Researcher: The binder covers a helix, the loop after it and an adjoining strand on the target, and reaches a second helix nearby. The target is a D-isomer specific 2-hydroxyacid dehydrogenase catalytic domain-containing protein.

Its sequence is: MKVIAYNIKPDEKEWLALANYKKHEITIIANSLTADTLSFATGKEALLVFNNDVLTAEIITGLQSLGIKYIATSSFETDHLDLNAAGAAGMKIANVPLTEIARNPELRMQQVIKNLDQWAAGKCVGKACCCQNNCGVAKVLK

The starting design, a 65-residue minibinder, is: STSYYFKFKQVGNDVIVYVYRIEDDTELATIINYDDDDDDDYDYYDVEFFDGGRLRRRRVRRRRR

How do they meet?

Modeller: All structures and outcomes here are computed, not measured. The binder's third strand pairs backbone to backbone with target Ile26, Ile28 and Ala30, while its first two strands cover the helix around target Ala17. Each candidate makes changes to the best binder so far, which we call the template.

Researcher: Is a candidate with Asp14Leu, Tyr34Glu and Glu48Tyr expected to keep, gain or lose binding?

Modeller: Likely to lose a great deal. In the template, Asp14 hydrogen-bonds to target Asn20 and the following loop's backbone, Tyr34 rests against target Lys22, and Glu48 forms a salt bridge with target Lys44. Leucine cannot make those hydrogen bonds, but without a reliable model of this complex the cause is uncertain.

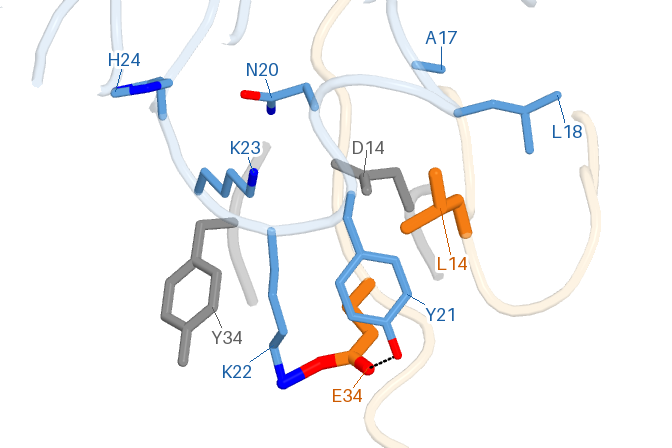
Asp14Leu and Tyr34Glu, with old side chains gray, new ones orange, and target residues including Asn20 and Lys22 blue. Each close-up shows one of several predicted models, with close polar atoms joined by dashes; the text follows the consensus of the predictions, so the two can differ.

Researcher: Is complex formation favoured or disfavoured by Asn13Glu, Asp14Asn and Ile16Leu, in and just before the second strand?

Modeller: Favoured in the prediction, so this becomes the template. Binder Glu13 adds a salt bridge to target Lys22 and contact with target Tyr21, which may offset Asn14 trading hydrogen bonds to the loop backbone for one to target Ala17. Binder Leu16 stays on that alanine and touches target Lys13 instead of Glu14.

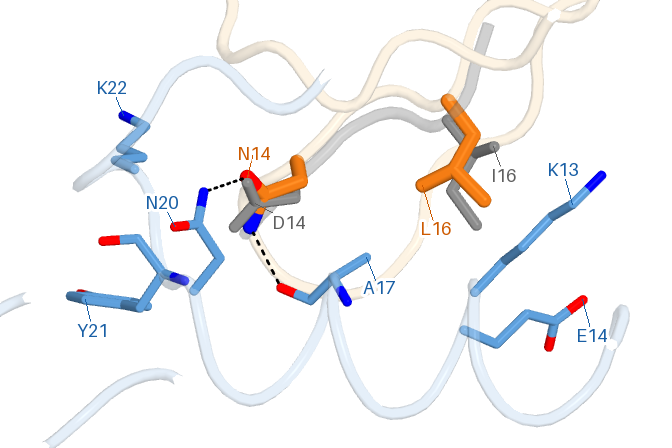
Asp14Asn and Ile16Leu beside target Lys13, Ala17 and Asn20.

Researcher: True or false: Leu16Met, Ile32Leu and Glu48Asp weaken binding.

Modeller: True, it is predicted to weaken. Binder Met16 adds contact with target Glu14, and Leu32 keeps isoleucine's partners. The shorter Asp48 loses the salt bridge to target Lys44, though the reshaped hydrophobic side chains could also matter.

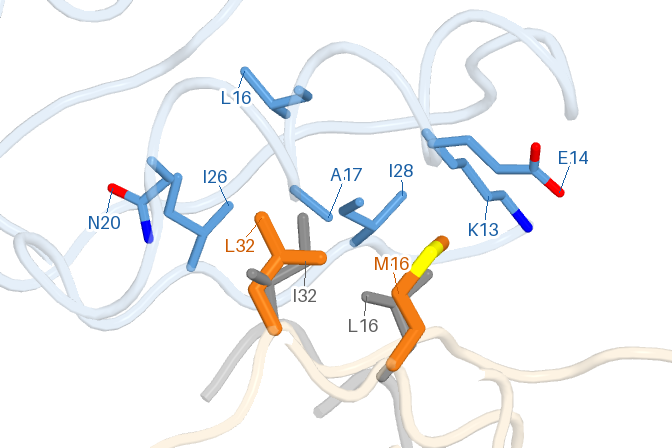
Ile32Leu and Leu16Met with target Leu16, Ala17, Ile26 and Ile28.

Researcher: Should Ala29Phe, Glu48Trp and Phe50Trp keep, gain or lose binding?

Modeller: A large loss is expected, and the binder cannot be placed with confidence. In the template, Ala29 grazes target Ile28, while fifth-strand Glu48 and Phe50 meet target Lys44 and Phe40. Three larger aromatics may crowd this side of the interface.

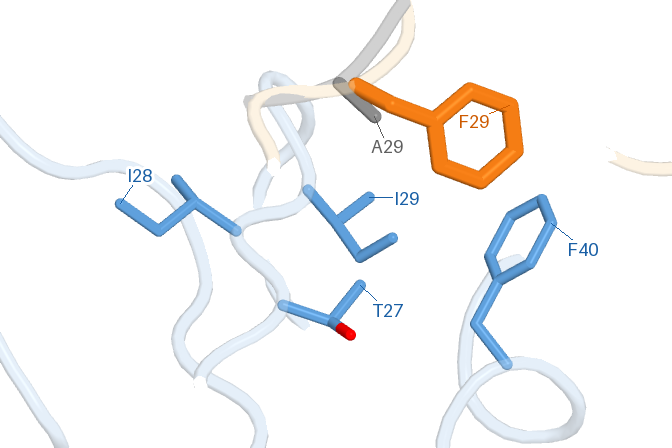
Ala29Phe near target Thr27, Ile28, Ile29 and Phe40.

Researcher: Do Glu13Leu, Tyr18Thr and Gly53Leu favour or disfavour the complex?

Modeller: They are predicted to disfavour it. Binder Leu13 still lies against target Tyr21 and Lys22, but has no charge for the salt bridge, a plausible cost. Binder positions 18 and 53 only brush the target before and after.

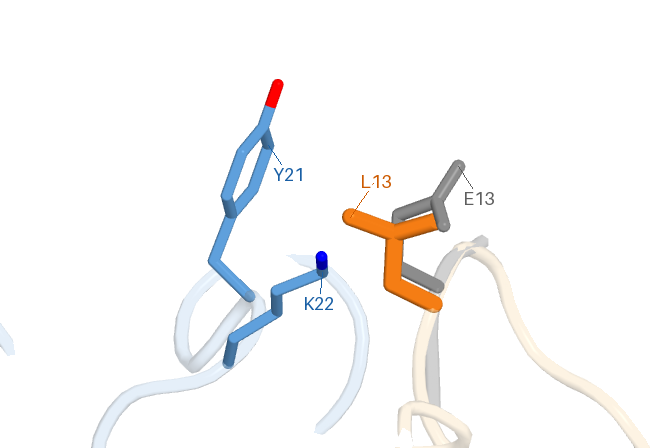
Glu13Leu beside target Tyr21 and Lys22.

Researcher: True or false: Lys9His, Asn14Phe and Ile32Asn make a weaker binder.

Modeller: True, far weaker by prediction, with no dependable structure. The changes remove binder Lys9, which pairs with target Glu14, the hydrogen-bonding Asn14, and Ile32, which nestles among target Leu16, Ala17, Ile26 and Ile28. Polar asparagine probably suits that hydrophobic patch poorly.

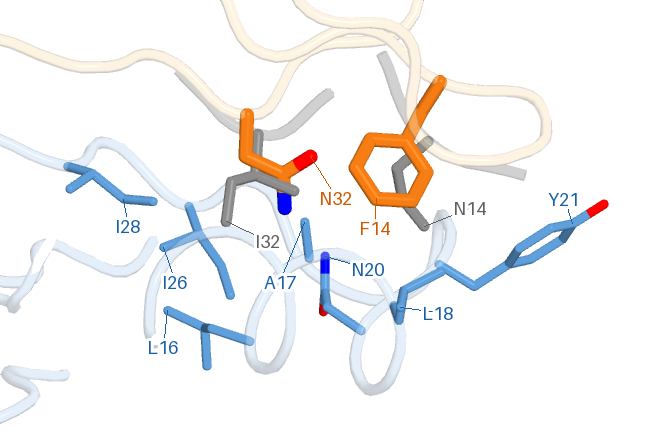
Ile32Asn and Asn14Phe with target Leu16, Ala17, Asn20 and Ile26.

Researcher: What is expected of binding with Asn14Asp, Ile32Gly and Asp36Lys?

Modeller: A large loss, and no trustworthy arrangement of the pair. Binder Asp36 has no lasting target contact, and the starting design accommodates Asp14. Suspicion therefore falls on Gly32, which has no side chain to cover the hydrophobic patch.

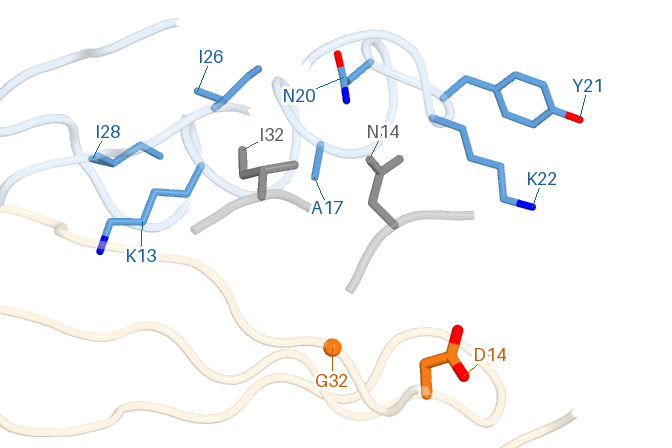
Ile32Gly and Asn14Asp laid onto the template's pose, with target Ala17, Asn20, Ile26 and Ile28.

Researcher: Is association favoured or disfavoured by Val11Arg, Phe50Asn and Gly53Phe?

Modeller: Strongly disfavoured in the calculation, which leaves the binder's position unresolved. Template Val11 sits against target Glu14, Ala17 and Leu18, and Phe50 against target Phe40, which binder Gly53 skims. Putting charged and polar groups at two nonpolar contacts may be the trouble.

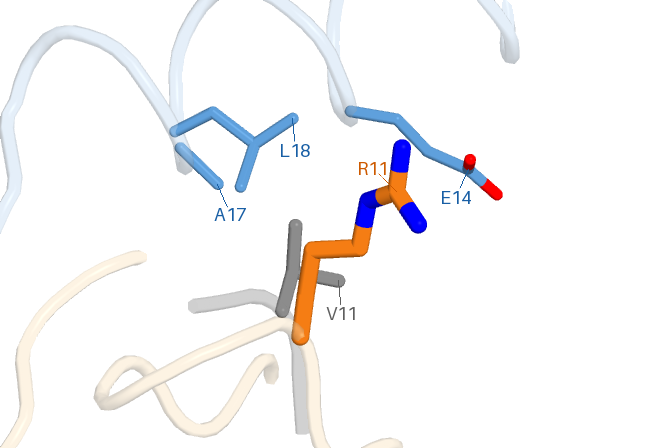
Val11Arg with target Glu14, Ala17 and Leu18.

Researcher: True or false: binding weakens with Val11Tyr, Leu16Ala and Glu48Lys.

Modeller: True, as modelled. Binder Tyr11 keeps valine's partners, but Ala16 no longer reaches the helix and Lys48 cannot pair with target Lys44. Binder Glu13 also loses its hold on the target loop. New contacts from binder Asn14 and Tyr34 apparently do not compensate.

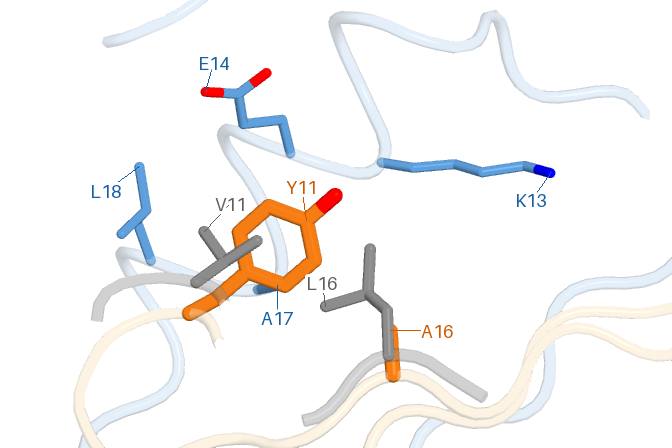
Val11Tyr and Leu16Ala beside target Lys13, Glu14, Ala17 and Leu18.

Researcher: Would Tyr18Arg, Ala29Leu and Tyr34Met keep, gain or lose binding?

Modeller: Likely to lose heavily, with no credible complex emerging. Template Tyr18 and Ala29 make only glancing contacts, and Tyr34 leans on target Lys22. These contacts do not explain so large a loss.

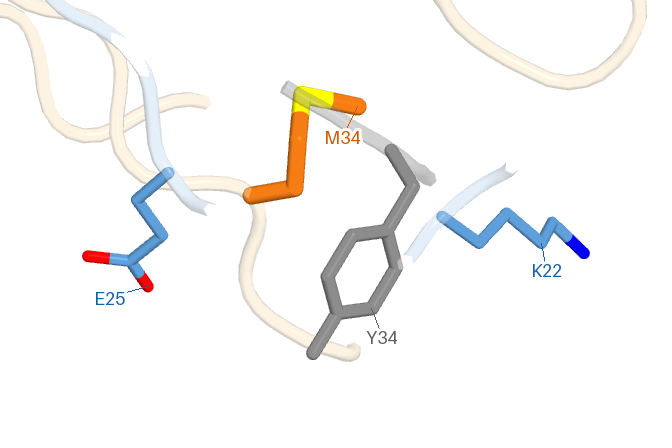
Tyr34Met laid onto the template's pose, near target Lys22 and Glu25.

Researcher: Do Val11Glu, Ala29Leu and Phe50Tyr favour or disfavour complex formation?

Modeller: They are predicted to disfavour it strongly, and the new contacts cannot be read reliably. Binder Glu11 would bring a negative charge near target Glu14, Leu29 would add bulk at the paired strands, and Tyr50 a hydroxyl near target Phe40. Any could contribute.

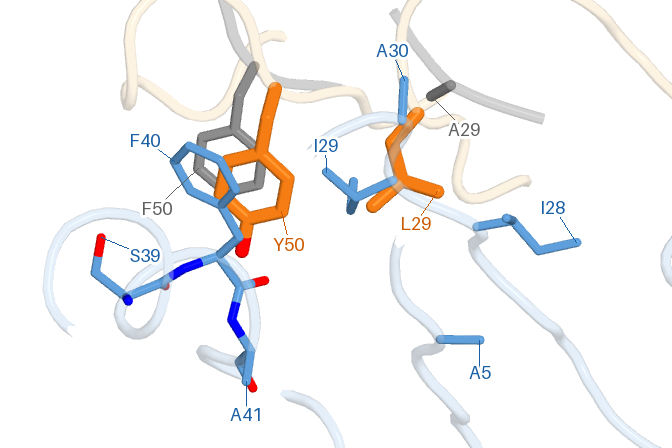
Phe50Tyr and Ala29Leu laid onto the template's pose, with target Ile28, Ile29 and Phe40.

Researcher: True or false: Asn14Asp, Tyr34Ala and Gly53Asn weaken binding.

Modeller: False, predicted binding strengthens, and this becomes the template. Binder Asp14 regains hydrogen bonds to the backbone of target Tyr21 and Lys22. Binder Ala34 gives up tyrosine's contact with that lysine, perhaps making room for neighbouring Asn33, which now bonds to the backbone of target Lys22 and His24. These gains seem to outweigh binder Glu13 losing its salt bridge. Binder Asn53 makes no persistent contact.

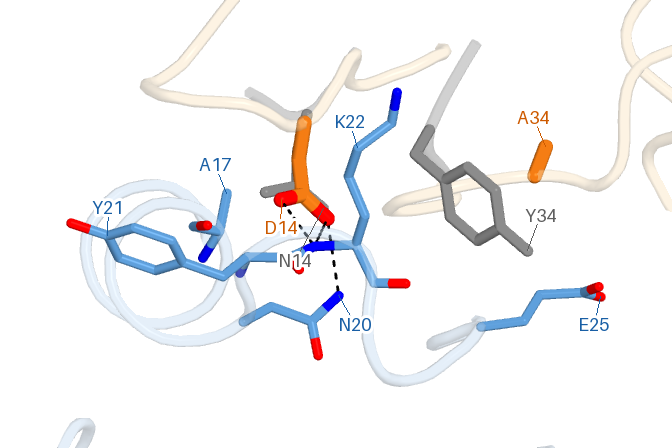
Asn14Asp and Tyr34Ala with target Asn20, Tyr21, Lys22 and Glu25.

Researcher: Is binding likely to hold, rise or fall with Asp14Asn, Asn33Ala and Asp35Pro?

Modeller: Likely to fall sharply. Binder Ala33 loses both hydrogen bonds to the target loop, while Asn14 keeps its backbone partners but lets go of target Asn20. Binder position 35 has no steady partner either way, so the thinner hydrogen-bond network is the probable cause.

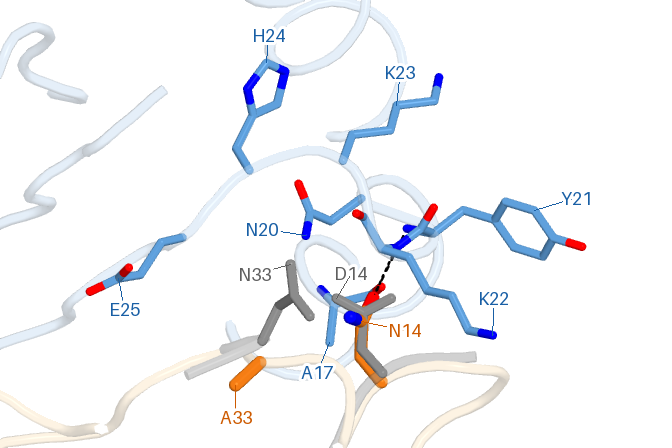
Asp14Asn and Asn33Ala beside target Asn20, Tyr21, Lys22 and His24.

Researcher: Is the complex favoured or disfavoured by Ala34Pro, Asp35Pro and Arg56Ile?

Modeller: Strongly favoured by prediction, and all three enter the template. Binder Pro35 now rests on target Glu25, which Pro34 only grazes, as alanine does. Binder Ile56 makes no lasting contact. Prolines may stiffen the loop beside binder Asn33, and removing aspartate may ease repulsion from target Glu25. Contacts alone hardly explain the gain, since binder Glu48 loses its salt bridge and Ile31 its packing against target Thr27.

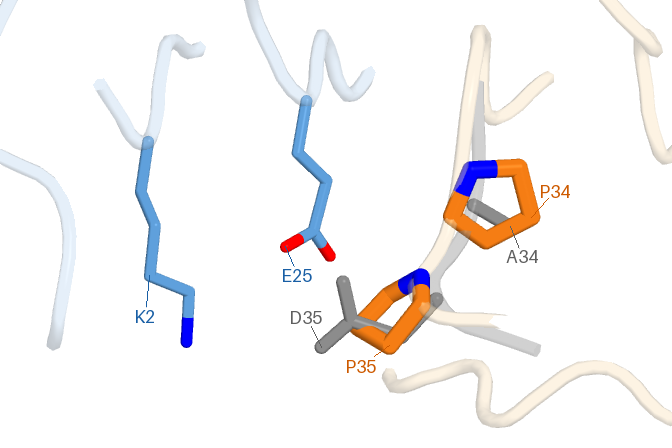
Asp35Pro and Ala34Pro near target Lys2 and Glu25.

Researcher: True or false: Lys9Arg, Ile31Phe and Glu48Arg give a weaker binder.

Modeller: True, weaker binding is expected. Binder Arg9 preserves the salt bridge to target Glu14, Phe31 makes fuller contact with target Thr27, and position 48 stays marginal. The contacts offer no clear reason for the decline.

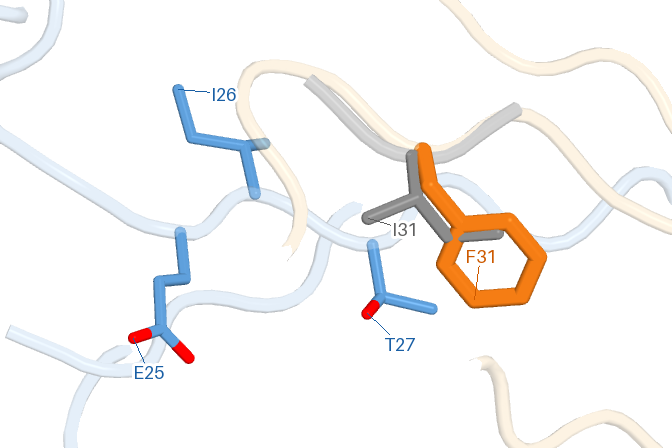
Ile31Phe beside target Glu25, Ile26 and Thr27.

Researcher: Should a candidate with Glu13Asp, Pro34Tyr and Asp43Glu keep, gain or lose binding?

Modeller: Likely to lose a lot. The shorter binder Asp13 no longer reaches target Tyr21. Binder Tyr34 settles on target Lys22 while Asn33 loses its contacts there, again suggesting that the two compete. Binder position 43 remains without a partner.

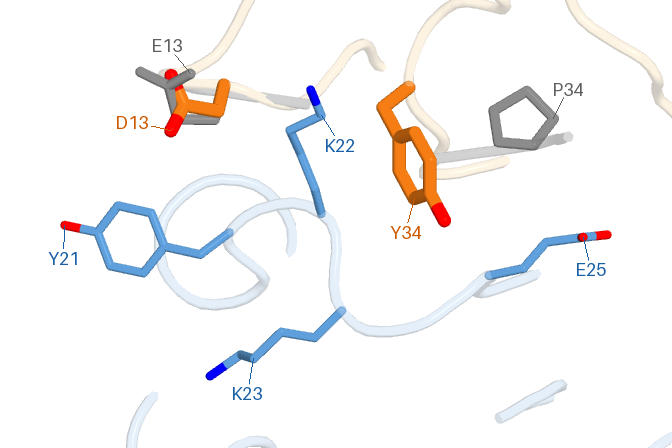
Glu13Asp and Pro34Tyr with target Tyr21, Lys22 and Glu25.

Researcher: Do Lys9Arg, Ala29Leu and Ile32Trp favour or disfavour association?

Modeller: The prediction is heavily against it, with no well-defined complex. Tryptophan may be too large for the hydrophobic patch that binder Ile32 fills. However, all three candidates carrying Ala29Leu fare this badly, so bulk there is also suspect.

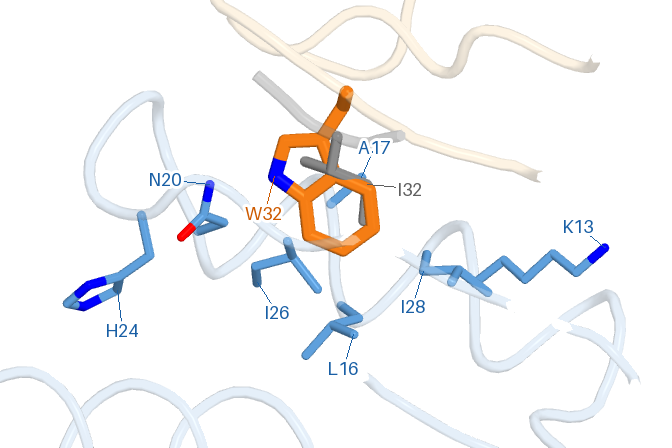
Ile32Trp among target Leu16, Ala17, Asn20, Ile26 and Ile28.

Researcher: True or false: Asp14Asn, Ile22Ala and Arg57Lys reduce binding.

Modeller: True, in the model. Binder Asn14 bonds to the backbone of target Ala17 and Tyr21 but loses target Asn20 and Lys22, and binder Glu13 also leaves that lysine. Binder positions 22 and 57 have no steady contacts, which points to position 14 without isolating it.

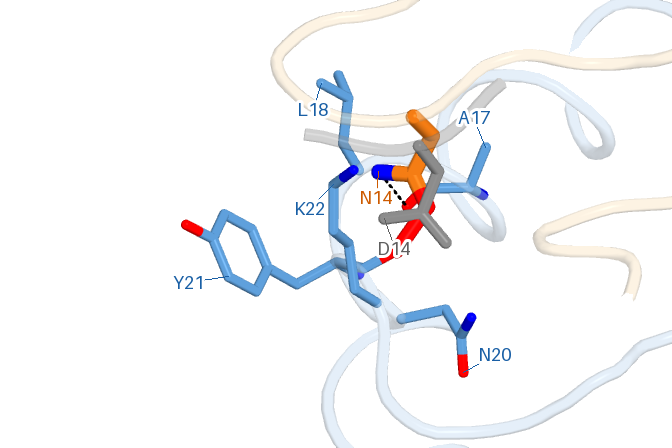
Asp14Asn with target Ala17, Asn20, Tyr21 and Lys22.

Researcher: Are Val11Phe, Thr30Tyr and Asn33Tyr expected to keep, gain or lose binding?

Modeller: Likely to lose greatly, and the binder's placement is uncertain. Aromatic rings replace its compact Val11 on the helix, its Thr30, which hydrogen-bonds to target Lys13, and its Asn33 at the target loop. Crowding and lost hydrogen bonds are both plausible.

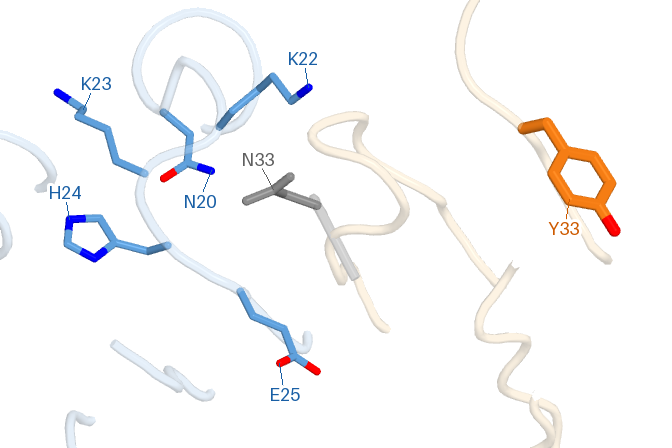
Asn33Tyr laid onto the template's pose, near target Lys22, Lys23 and His24.

Researcher: Which design is best overall?

Modeller: The template that gains the two prolines, predicted to bind far better than the start. Altogether it carries Asn13Glu, Ile16Leu, Tyr34Pro, Asp35Pro, Gly53Asn and Arg56Ile.

Its sequence is: STSYYFKFKQVGEDVLVYVYRIEDDTELATIINPPDDDDDDYDYYDVEFFDGNRLIRRRVRRRRR

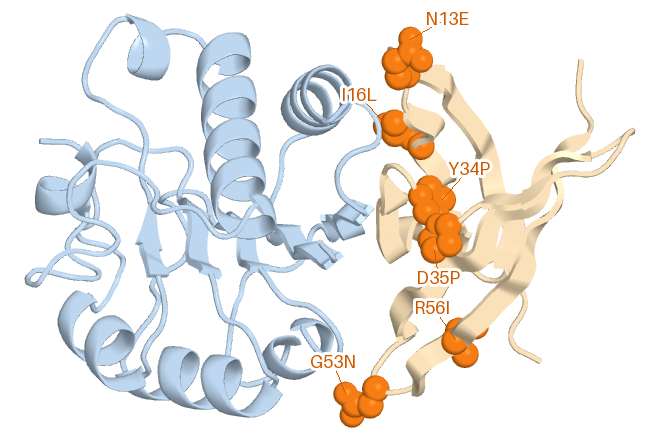
The whole final complex, with the target pale blue, the binder pale orange and side chains that differ from the start as orange spheres.

Researcher: What does this target want from a binder?

Modeller: The predictions favour a strand paired with the target's through binder Thr30 and Ile32, with the isoleucine covering the hydrophobic patch between helix and strand. Medium-sized aliphatic side chains at binder positions 11 and 16 cover target Ala17, and binder Phe50 meets target Phe40. Binder Lys9 and Glu27 complement the charges of target Glu14 and Lys13.

At the target loop, they favour short hydrogen-bonding side chains, binder Asp14 and Asn33, with Glu13 alongside and prolines at 34 and 35. Context matters: binder Asn14 appears in one improved candidate, and Pro35 does not rescue a candidate lacking Asp14 and Asn33.

They argue against tiny, polar or very bulky residues at binder position 32, bulk at 29, charge at 11, replacing Asn33 or Phe50, and restoring tyrosine at 34. Because the changes come in groups, each of these preferences remains an inference.